The binder covered a largely helical surface of a MarR family transcriptional regulator from Micrococcales, where aromatic side chains lay among charged ones beside a proline-containing loop. The binder itself was a helical miniprotein of 93 residues. Nothing was measured at the bench: the structures and the effects on binding were all computed predictions.

Target sequence: MVTSDRPGLTDVSITLRELAWTIHRKAPERAGVGPLPTTEIALLKQVIDSPASTVGEIADALGLQQPNVSTSLRTLEQRGFVTREKSPQDRRVSLIQPTDSGIAEHRAISEEGARPVNDALLALTTEQQTALENAVDALTAAHRVLRREMGR

Starting binder: SEEAEEEDEELARDIRKYFKYLVSQVSPELQGMLLKEIKFLLINSIDFSKTPELKEKFKRLYKKYKDFKKEFEKGGNDEDIKNFLKELIEELQ

Computed backbone of the complex, before any changes:
């Protein structure tokens, strides 16, 4: 929370907001276009986060139309990133599972997306770099809290 | 100051490039996401711009966005979004 009896947290909050804005507005120039469409990246993450889901469940979770999800999942399946299994409860229903290759691909995409930020951080002093590395757990926790409290 | 003006020139350039990127992303599946992203970029550009001149420019563009969104919700299509983005790009030259 930004309002506390620790004024340094207000400075951190302002700085984080400014940093996030800079990263966001520069993303198209710095990141380039990846090998998977944005929709397919979101689908792969959804399958990894919620394995054994039906196409309908995946579509609902992402707010996408089922036919478009089915087409994109076929692409992911052809590339070996997901598989289909018959539901033990209803053989007419397919459950979508991630593969090890799909998990590795999503990780590689995440690492590539972070590369422009990492490149900028290489210009910092060693002490500044170490301070940021030590803060990762706290920043991760803050990210979790913000996602829940802001409904996103 | 010269620093504020230089930062604002960079901001305007970045946002113009971002709108060019969004033109390339226009598709029927992404219309809602594109409108939200345009709004997000305009609001944050108002917040983070340093000079009154750029801040007022982004406020005017945000008013245009609100008018565009109201008309778009009556039955707009991809071409409408592309044309609006191109207008924003031209305004930021």
């Amino acid at each position: 929370m930004v309002t506390s009896d620790r004024p340094g947290l207000t400075d951190v909050s302002i700085t984080l907001r400014e940093l996030a804005w800079t990263i966001h507005r520069k993303a198209p120039e710095r990141a380039g276009v990846g090998p998977l469409p944005t929709t397919e990246i979101a689908l792969l993450k959804q399958v990894i986060d919620s394995p054994a889901s039906t196409v309908g469940e995946i579509a609902d979770a992402l707010g996408l139309q089922q036919p478009n999800v089915s087409t994109s999942l076929r692409t992911l399946e052809q590339r070996g990133f997901v598989t289909r299994e018959k539901s033990p409860q209803d053989r007419r229903v397919s459950l979508i599972q991630p593969t090890d290759s799909g998990i590795a691909e999503h990780r590689a995409i995440s690492e590539e997306g972070a590369r422009p930020v990492n490149d900028a951080l290489l210009a910092l002093t060693t002490e500044q770099q170490t301070a940021l590395e030590n803060a990762v757990d706290a920043l991760t926790a803050a990210h979790r809290v913000l996602r829940r409290e802001m409904g996103r | 100051s010269e620093e504020a003006e230089e930062e604002d020139e960079e901001l305007a350039r970045d946002i113009r490039k971002y709108f060019k990127y969004l033109v390339s992303q226009v598709s029927p599946e992404l219309q809602g996401m594109l409108l939200k992203e345009i709004k997000f970029l305009l609001i944050n550009s108002i917040d983070f711009s340093k000079t009154p001149e750029l801040k007022e420019k982004f406020k005017r563009l945000y008013k245009k966005y609100k008018d565009f969104k109201k008309e778009f919700e009556k039955g707009g299509n991809d071409e409408d979004i592309k044309n609006f983005l191109k207008e924003l790009i031209e305004e930021l030259q």

Each mutant was made from the baseline, the best design up to that point, and compared with it.

## Mutant 1: position 37

Binder glutamate 37, in helix 2, was changed to aspartate. The glutamate had formed a hydrogen bond with target His24. The substitution was predicted to weaken binding greatly and was dropped. No reliable placement of the binder emerged. Aspartate keeps the charge but is one carbon shorter, so it may have been unable to reach the histidine.

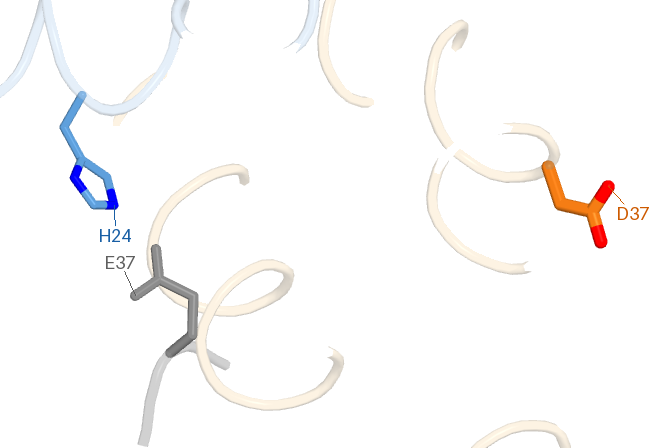
Binder glutamate 37 to aspartate, overlaid on the baseline pose near target His24, with the old side chain gray, the new one orange and target residues blue. In every panel, a dashed line is a polar contact in that particular model; the text goes by what most predictions agree on, which may be fewer bonds.

## Mutant 2: position 45

Serine 45 of binder helix 2, which only grazed target Trp21, became tyrosine. Predicted binding weakened sharply, and the serine stayed. The tyrosine lay against target Trp21 and Arg25, but binder Leu11 and Ile15 both lost contact with Trp21. The large ring probably disrupted existing packing that was worth more than its own.

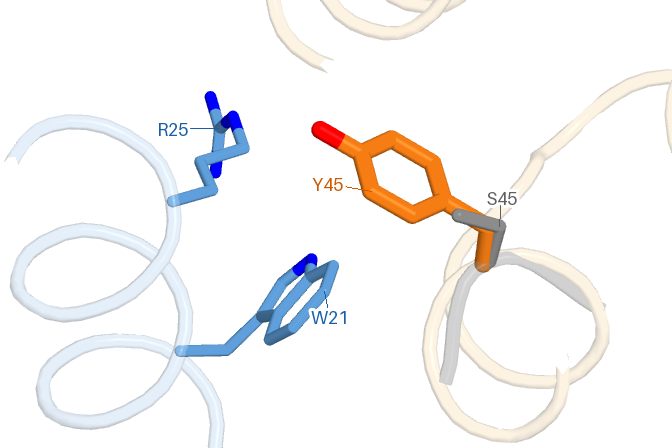
Binder serine 45 to tyrosine near target Trp21 and Arg25, with the old binder overlaid on the new pose.

## Mutant 3: position 41

The substitution was leucine 41 to tryptophan, in binder helix 2, where the leucine had rested against target Trp21. It was predicted to weaken binding severely and was not kept. The new ring touched target Trp21, His24 and Arg25 and hydrogen-bonded to His24. However, binder Ile15 came away from Trp21, and binder Tyr18 lost both its packing and its hydrogen bond with His24. The tryptophan seemed too bulky, making its contacts at its neighbors' expense.

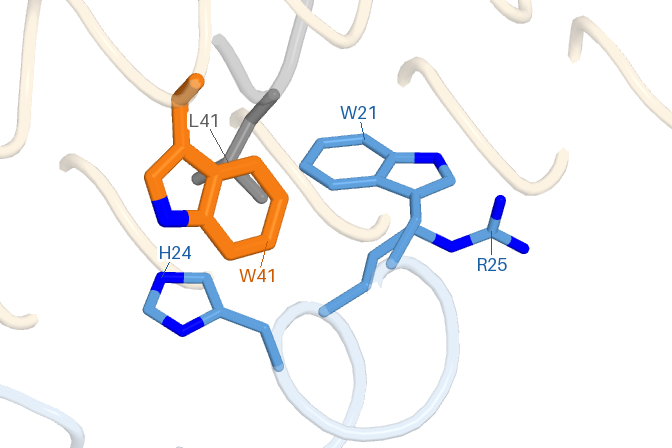
Binder leucine 41 to tryptophan, with target Trp21, His24 and Arg25.

## Mutant 4: positions 17, 39 and 49

This mutant combined lysine 17 to asparagine in helix 1, lysine 39 to glutamate in helix 2 and serine 49 to alanine in a loop. Of these binder residues, only Lys17 had a steady partner, forming a salt bridge with target Glu29. Predicted binding was essentially unchanged, so the baseline stood. Asn17 just brushed target Glu29, and the other two positions stayed clear of the target. The salt bridge appeared dispensable, as exposed ion pairs often are, though the accompanying substitutions could have masked a cost.

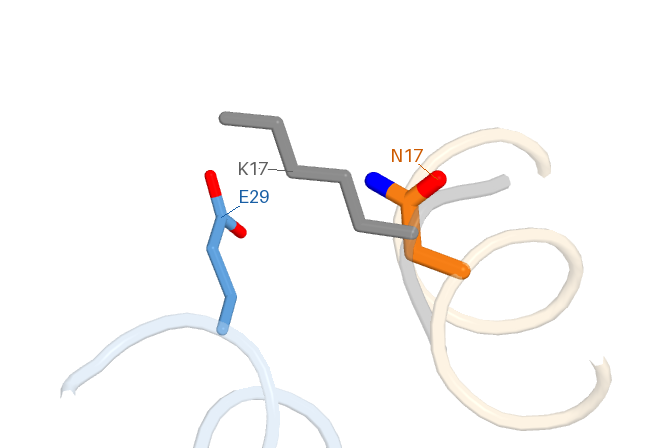
Binder lysine 17 to asparagine, with target Glu29.

## Mutant 5: position 29

The binder's own glutamate 29, in helix 2, was replaced by tyrosine. It had made only glancing contact with target Asn68. A large weakening of binding was predicted, and the mutant was set aside. Its position on the target was too uncertain to interpret, and the glutamate's faint contact did not explain so large an effect.

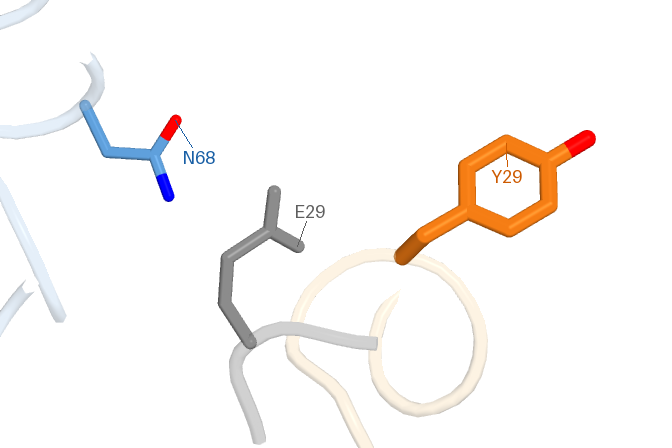
Binder glutamate 29 to tyrosine, overlaid on the baseline pose near target Asn68.

## Mutant 6: positions 18, 29 and 45

Tyrosine 18 to proline in binder helix 1 came with glutamate 29 to aspartate and serine 45 to threonine in helix 2. Tyr18 had hydrogen-bonded to target His24 and packed against His24, Arg25 and Pro28. The other two had lightly touched target Asn68 and Trp21, respectively. Together the substitutions were predicted to weaken binding, and none was retained.

Pro18 still met target Arg25 and Pro28 but no longer His24, while Asp29 settled against Asn68 and Thr45 still only skimmed Trp21. Binder Asp14 lost its packing on target Arg25, although binder Lys17 and Tyr21 gained contacts. Proline lacks the tyrosine's hydroxyl and tends to distort helices, which made it a likely cause, but it was not tested alone.

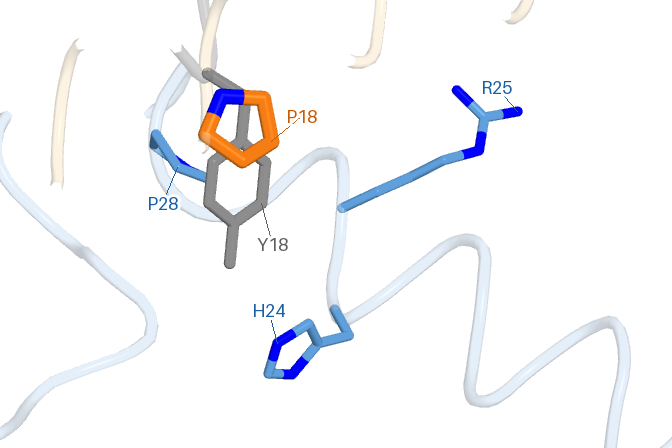
Binder tyrosine 18 to proline, with target His24, Arg25 and Pro28.

## Mutant 7: position 41

Binder leucine 41, the helix 2 residue lying against target Trp21, was changed to glutamate. This was predicted to weaken binding drastically, and the leucine remained. The complex had no dependable arrangement. Burying a carboxylate against an aromatic ring would probably be costly. Taken with the tryptophan mutant, this suggested a site suited to a nonpolar side chain of moderate size.

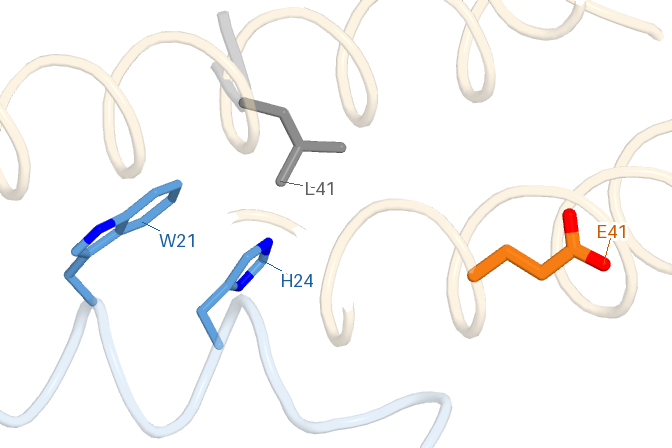
Binder leucine 41 to glutamate, overlaid on the baseline pose near target Trp21 and His24.

## Mutant 8: positions 17, 21 and 66

The binder received lysine 17 to asparagine and tyrosine 21 to tryptophan in helix 1, plus lysine 66 to glutamate in helix 3. Lys17 had paired with target Glu29, Tyr21 had leaned on target Pro28, and Lys66 had no lasting target contact. The combination was predicted to leave binding about the same and was not adopted. Asn17 again only grazed target Glu29, and Glu66 stayed out of the interface. The binder's new tryptophan spread across target Pro28, Val33, Gly34 and Pro35, yet this wider coverage brought no evident net benefit.

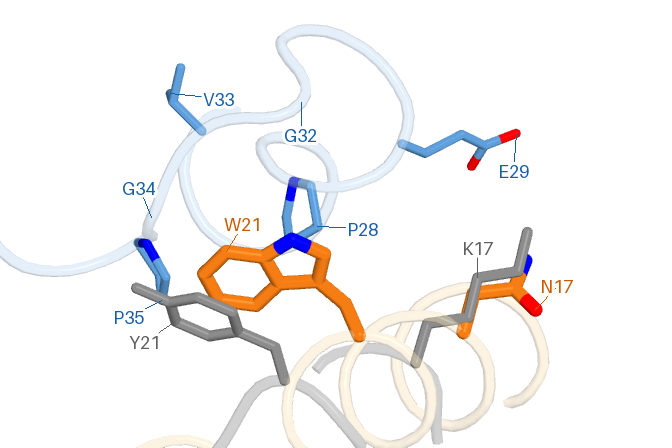
Binder tyrosine 21 to tryptophan and lysine 17 to asparagine, with target Pro28, Glu29, Gly32, Val33, Gly34 and Pro35.

## Mutant 9: position 14

Aspartate 14 of binder helix 1 became tyrosine. The aspartate had nestled against target Arg25 and Lys26, forming salt bridges with both. Binding was predicted to weaken greatly, so the substitution was discarded. No trustworthy pose was obtained. A bulky neutral ring could not balance these adjacent positive charges, which plausibly accounted for the loss.

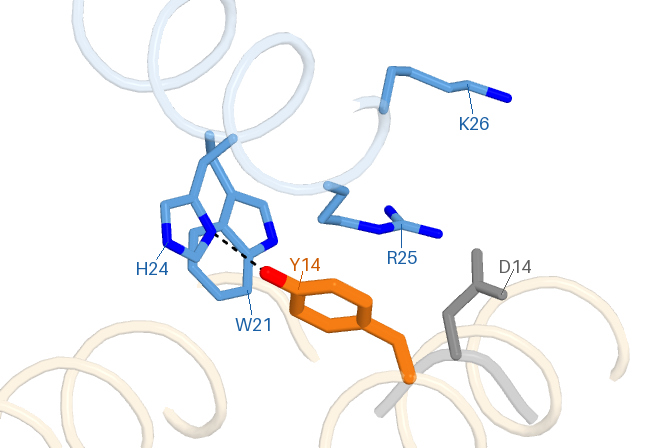
Binder aspartate 14 to tyrosine, with target Trp21, His24, Arg25 and Lys26.

## Mutant 10: position 48

Phenylalanine 48, in binder helix 2, was changed to glutamine. Its ring had covered target Arg17, Glu18 and Trp21. The prediction was for weaker binding, and the phenylalanine was kept. Gln48 reached only Trp21, and a new contact between binder Tyr21 and target Pro35 did not compensate. The flat ring probably suited both the tryptophan and the aliphatic stems of the charged residues better than a flexible amide did.

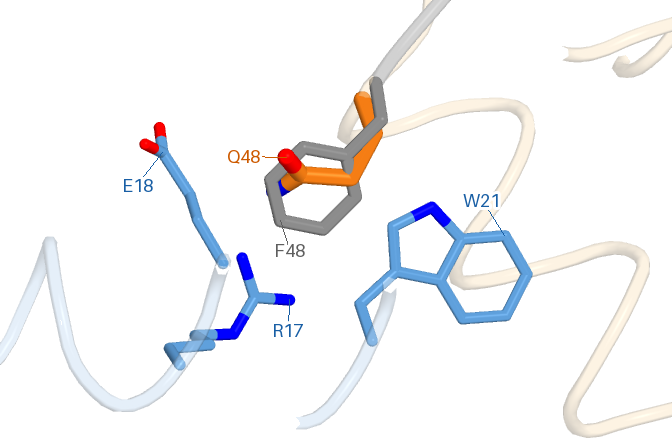
Binder phenylalanine 48 to glutamine, with target Arg17, Glu18 and Trp21.

## Mutant 11: position 21

Binder tyrosine 21, which lay against target Pro28 from helix 1, was replaced by aspartate. The substitution was predicted to strengthen binding, and this mutant became the baseline.

Asp21 touched target Pro28 and Pro35. Binder Leu22 now met Pro35, binder Glu37 packed against target Leu36, and binder Gln25 hydrogen-bonded to the Leu36 backbone. The salt bridge from binder Lys17 to target Glu29 disappeared. A smaller side chain may have let the target loop sit closer to the binder, which would also fit the lack of gain in the mutant carrying tryptophan here. The contacts showed no specific role for the negative charge.

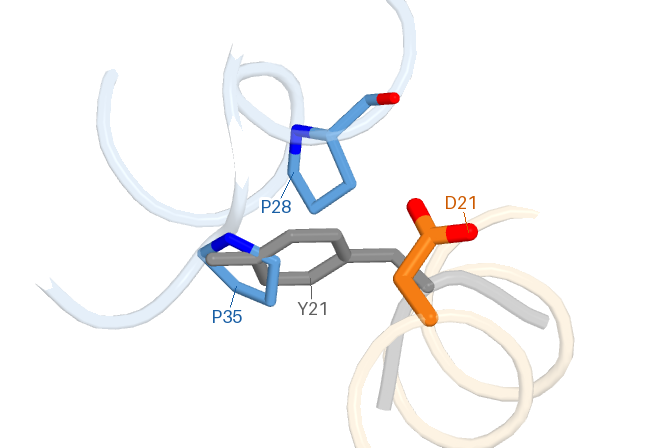
Binder tyrosine 21 to aspartate, with target Pro28 and Pro35.

## Mutant 12: position 28

On the Asp21 baseline, the binder's proline 28 was changed to arginine. This helix 2 residue had no persistent contact with the target. No appreciable change in binding was predicted, and the substitution was not carried forward. The arginine found no steady partner either, which likely explained why its charge made little difference.

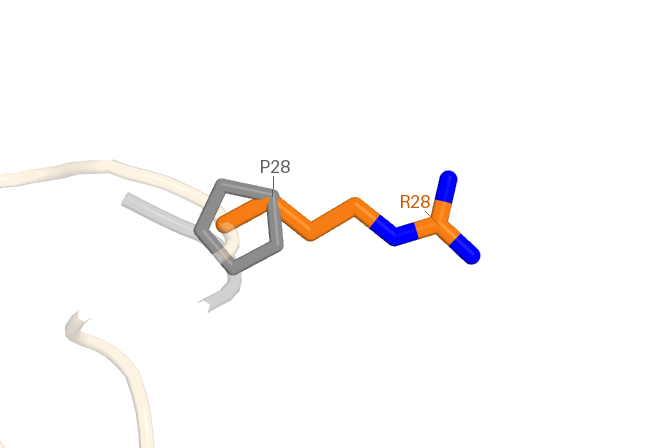
Binder proline 28 to arginine, with no target residue near enough to be drawn.

## Mutant 13: positions 11, 22 and 28

Leucine 11 to glutamine and leucine 22 to methionine, in binder helix 1, were combined with proline 28 to glutamine in helix 2. Leu11 had packed against target Trp21 and Arg25, Leu22 against target Pro35 and Leu36, and binder Pro28 had been out of contact. The set was predicted to strengthen binding, and all three entered the baseline.

Gln11 preserved the leucine's packing and added a hydrogen bond to target Trp21. Met22 kept the same loop partners, and Gln28 remained away from the target. Binder Ile15 gained contact with target Arg25, and binder Met33 with target Pro37. Binder Lys17 regained its salt bridge to target Glu29, while binder Asp14 no longer sat close to that like charge. The added hydrogen bond and more favorable charge pairing may both have helped, but no single substitution could be credited.

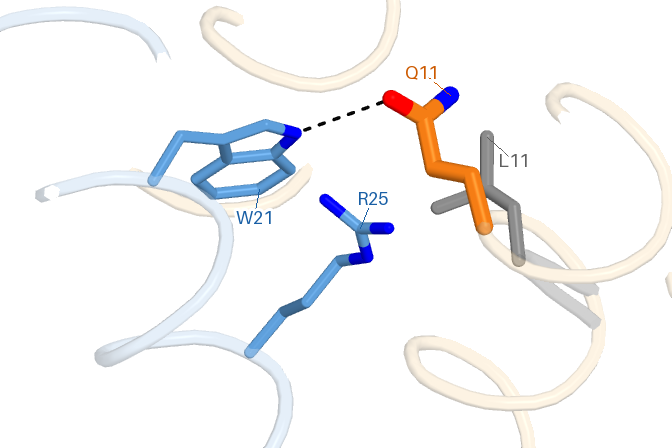
Binder leucine 11 to glutamine, with target Trp21 and Arg25.

## Mutant 14: position 32

Glycine 32 of binder helix 2, in faint contact with target Leu62 and Gly63, became alanine. The added methyl group was predicted to weaken binding sharply, and the glycine was retained. Ala32 had no steady target contact, and binder Lys36 lost its packing against Leu62 and Gly63. The helix apparently approached so closely here that even a methyl group pushed the surfaces apart.

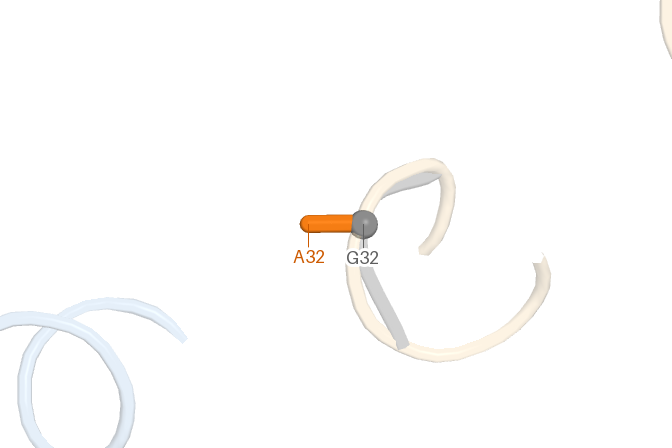
Binder glycine 32 to alanine, with the old binder overlaid on the new pose and no target residue near enough to be drawn.

## Mutant 15: positions 17, 29 and 30

The binder substitutions were lysine 17 to glutamine in helix 1, and glutamate 29 to methionine and leucine 30 to tyrosine in helix 2. In this baseline, Lys17 paired with target Glu29, binder Glu29 hydrogen-bonded to target Thr39, and Leu30 lightly touched Thr39. Predicted binding weakened, and the baseline was left as it was.

Gln17 had no steady partner, Met29 lay against target Leu36, and Tyr30 met target Thr39 and Leu64. Binder Met33 and Leu34 lost Leu36, and binder Lys36 lost target Gly63. Earlier mutants had tolerated losing the Lys17 salt bridge, so the missing Thr39 hydrogen bond and displaced packing seemed likelier causes, though neither was isolated.

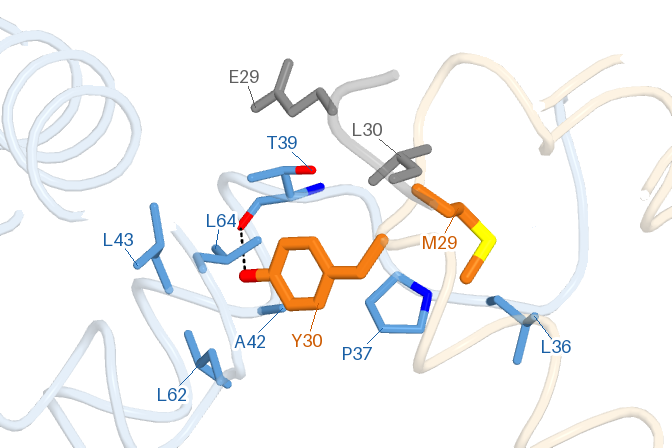
Binder leucine 30 to tyrosine and glutamate 29 to methionine, with target Leu36, Pro37, Thr39, Ala42, Leu43, Leu62 and Leu64.

## The final design

Mutant 13 was the best design overall, carrying tyrosine 21 to aspartate, leucine 11 to glutamine, leucine 22 to methionine and proline 28 to glutamine. It was predicted to bind much more strongly than the starting binder, with a confidently modelled interface.

Final binder: SEEAEEEDEEQARDIRKYFKDMVSQVSQELQGMLLKEIKFLLINSIDFSKTPELKEKFKRLYKKYKDFKKEFEKGGNDEDIKNFLKELIEELQ

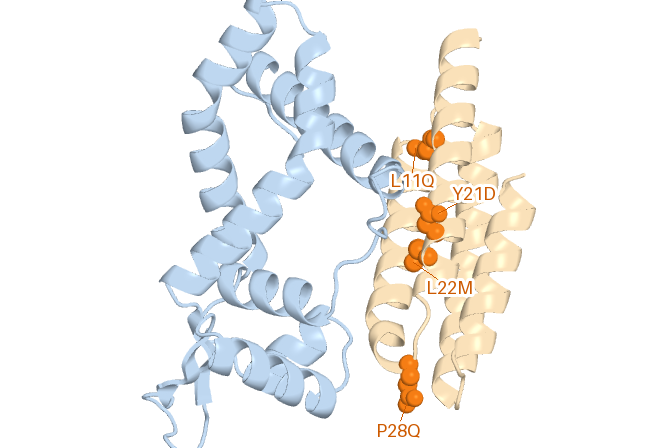
The whole final complex, with the target pale blue, the binder pale orange and the side chains that differ from the start shown as orange spheres.

## What the predictions favored

Around target Trp21, the predictions favored close packing without crowding: a medium nonpolar side chain at binder position 41, a small one at 45 and an aromatic ring at 48. Binder Ile15 and Gln11 also lined this site, the glutamine adding a hydrogen bond. Target His24 was best served by the full reach of binder Glu37 and by the ring and hydroxyl of binder Tyr18. Target Arg25 and Lys26 favored the carboxylate of binder Asp14, whereas the salt bridge from binder Lys17 appeared optional.

Along the target loop around Pro35 and Leu36, the favored binder had a short side chain at position 21, nonpolar packing from Met22, Met33 and Leu34, and a backbone hydrogen bond from Gln25. It also kept glutamate at 29, facing target Thr39, and glycine at 32, beside target Leu62 and Gly63. The predictions argued against large rings at binder positions 14, 29, 41 and 45, a negative charge at 41, a shorter acid at 37, even a methyl group at 32 and, less certainly, proline at 18. New contacts did not pay when they displaced established ones.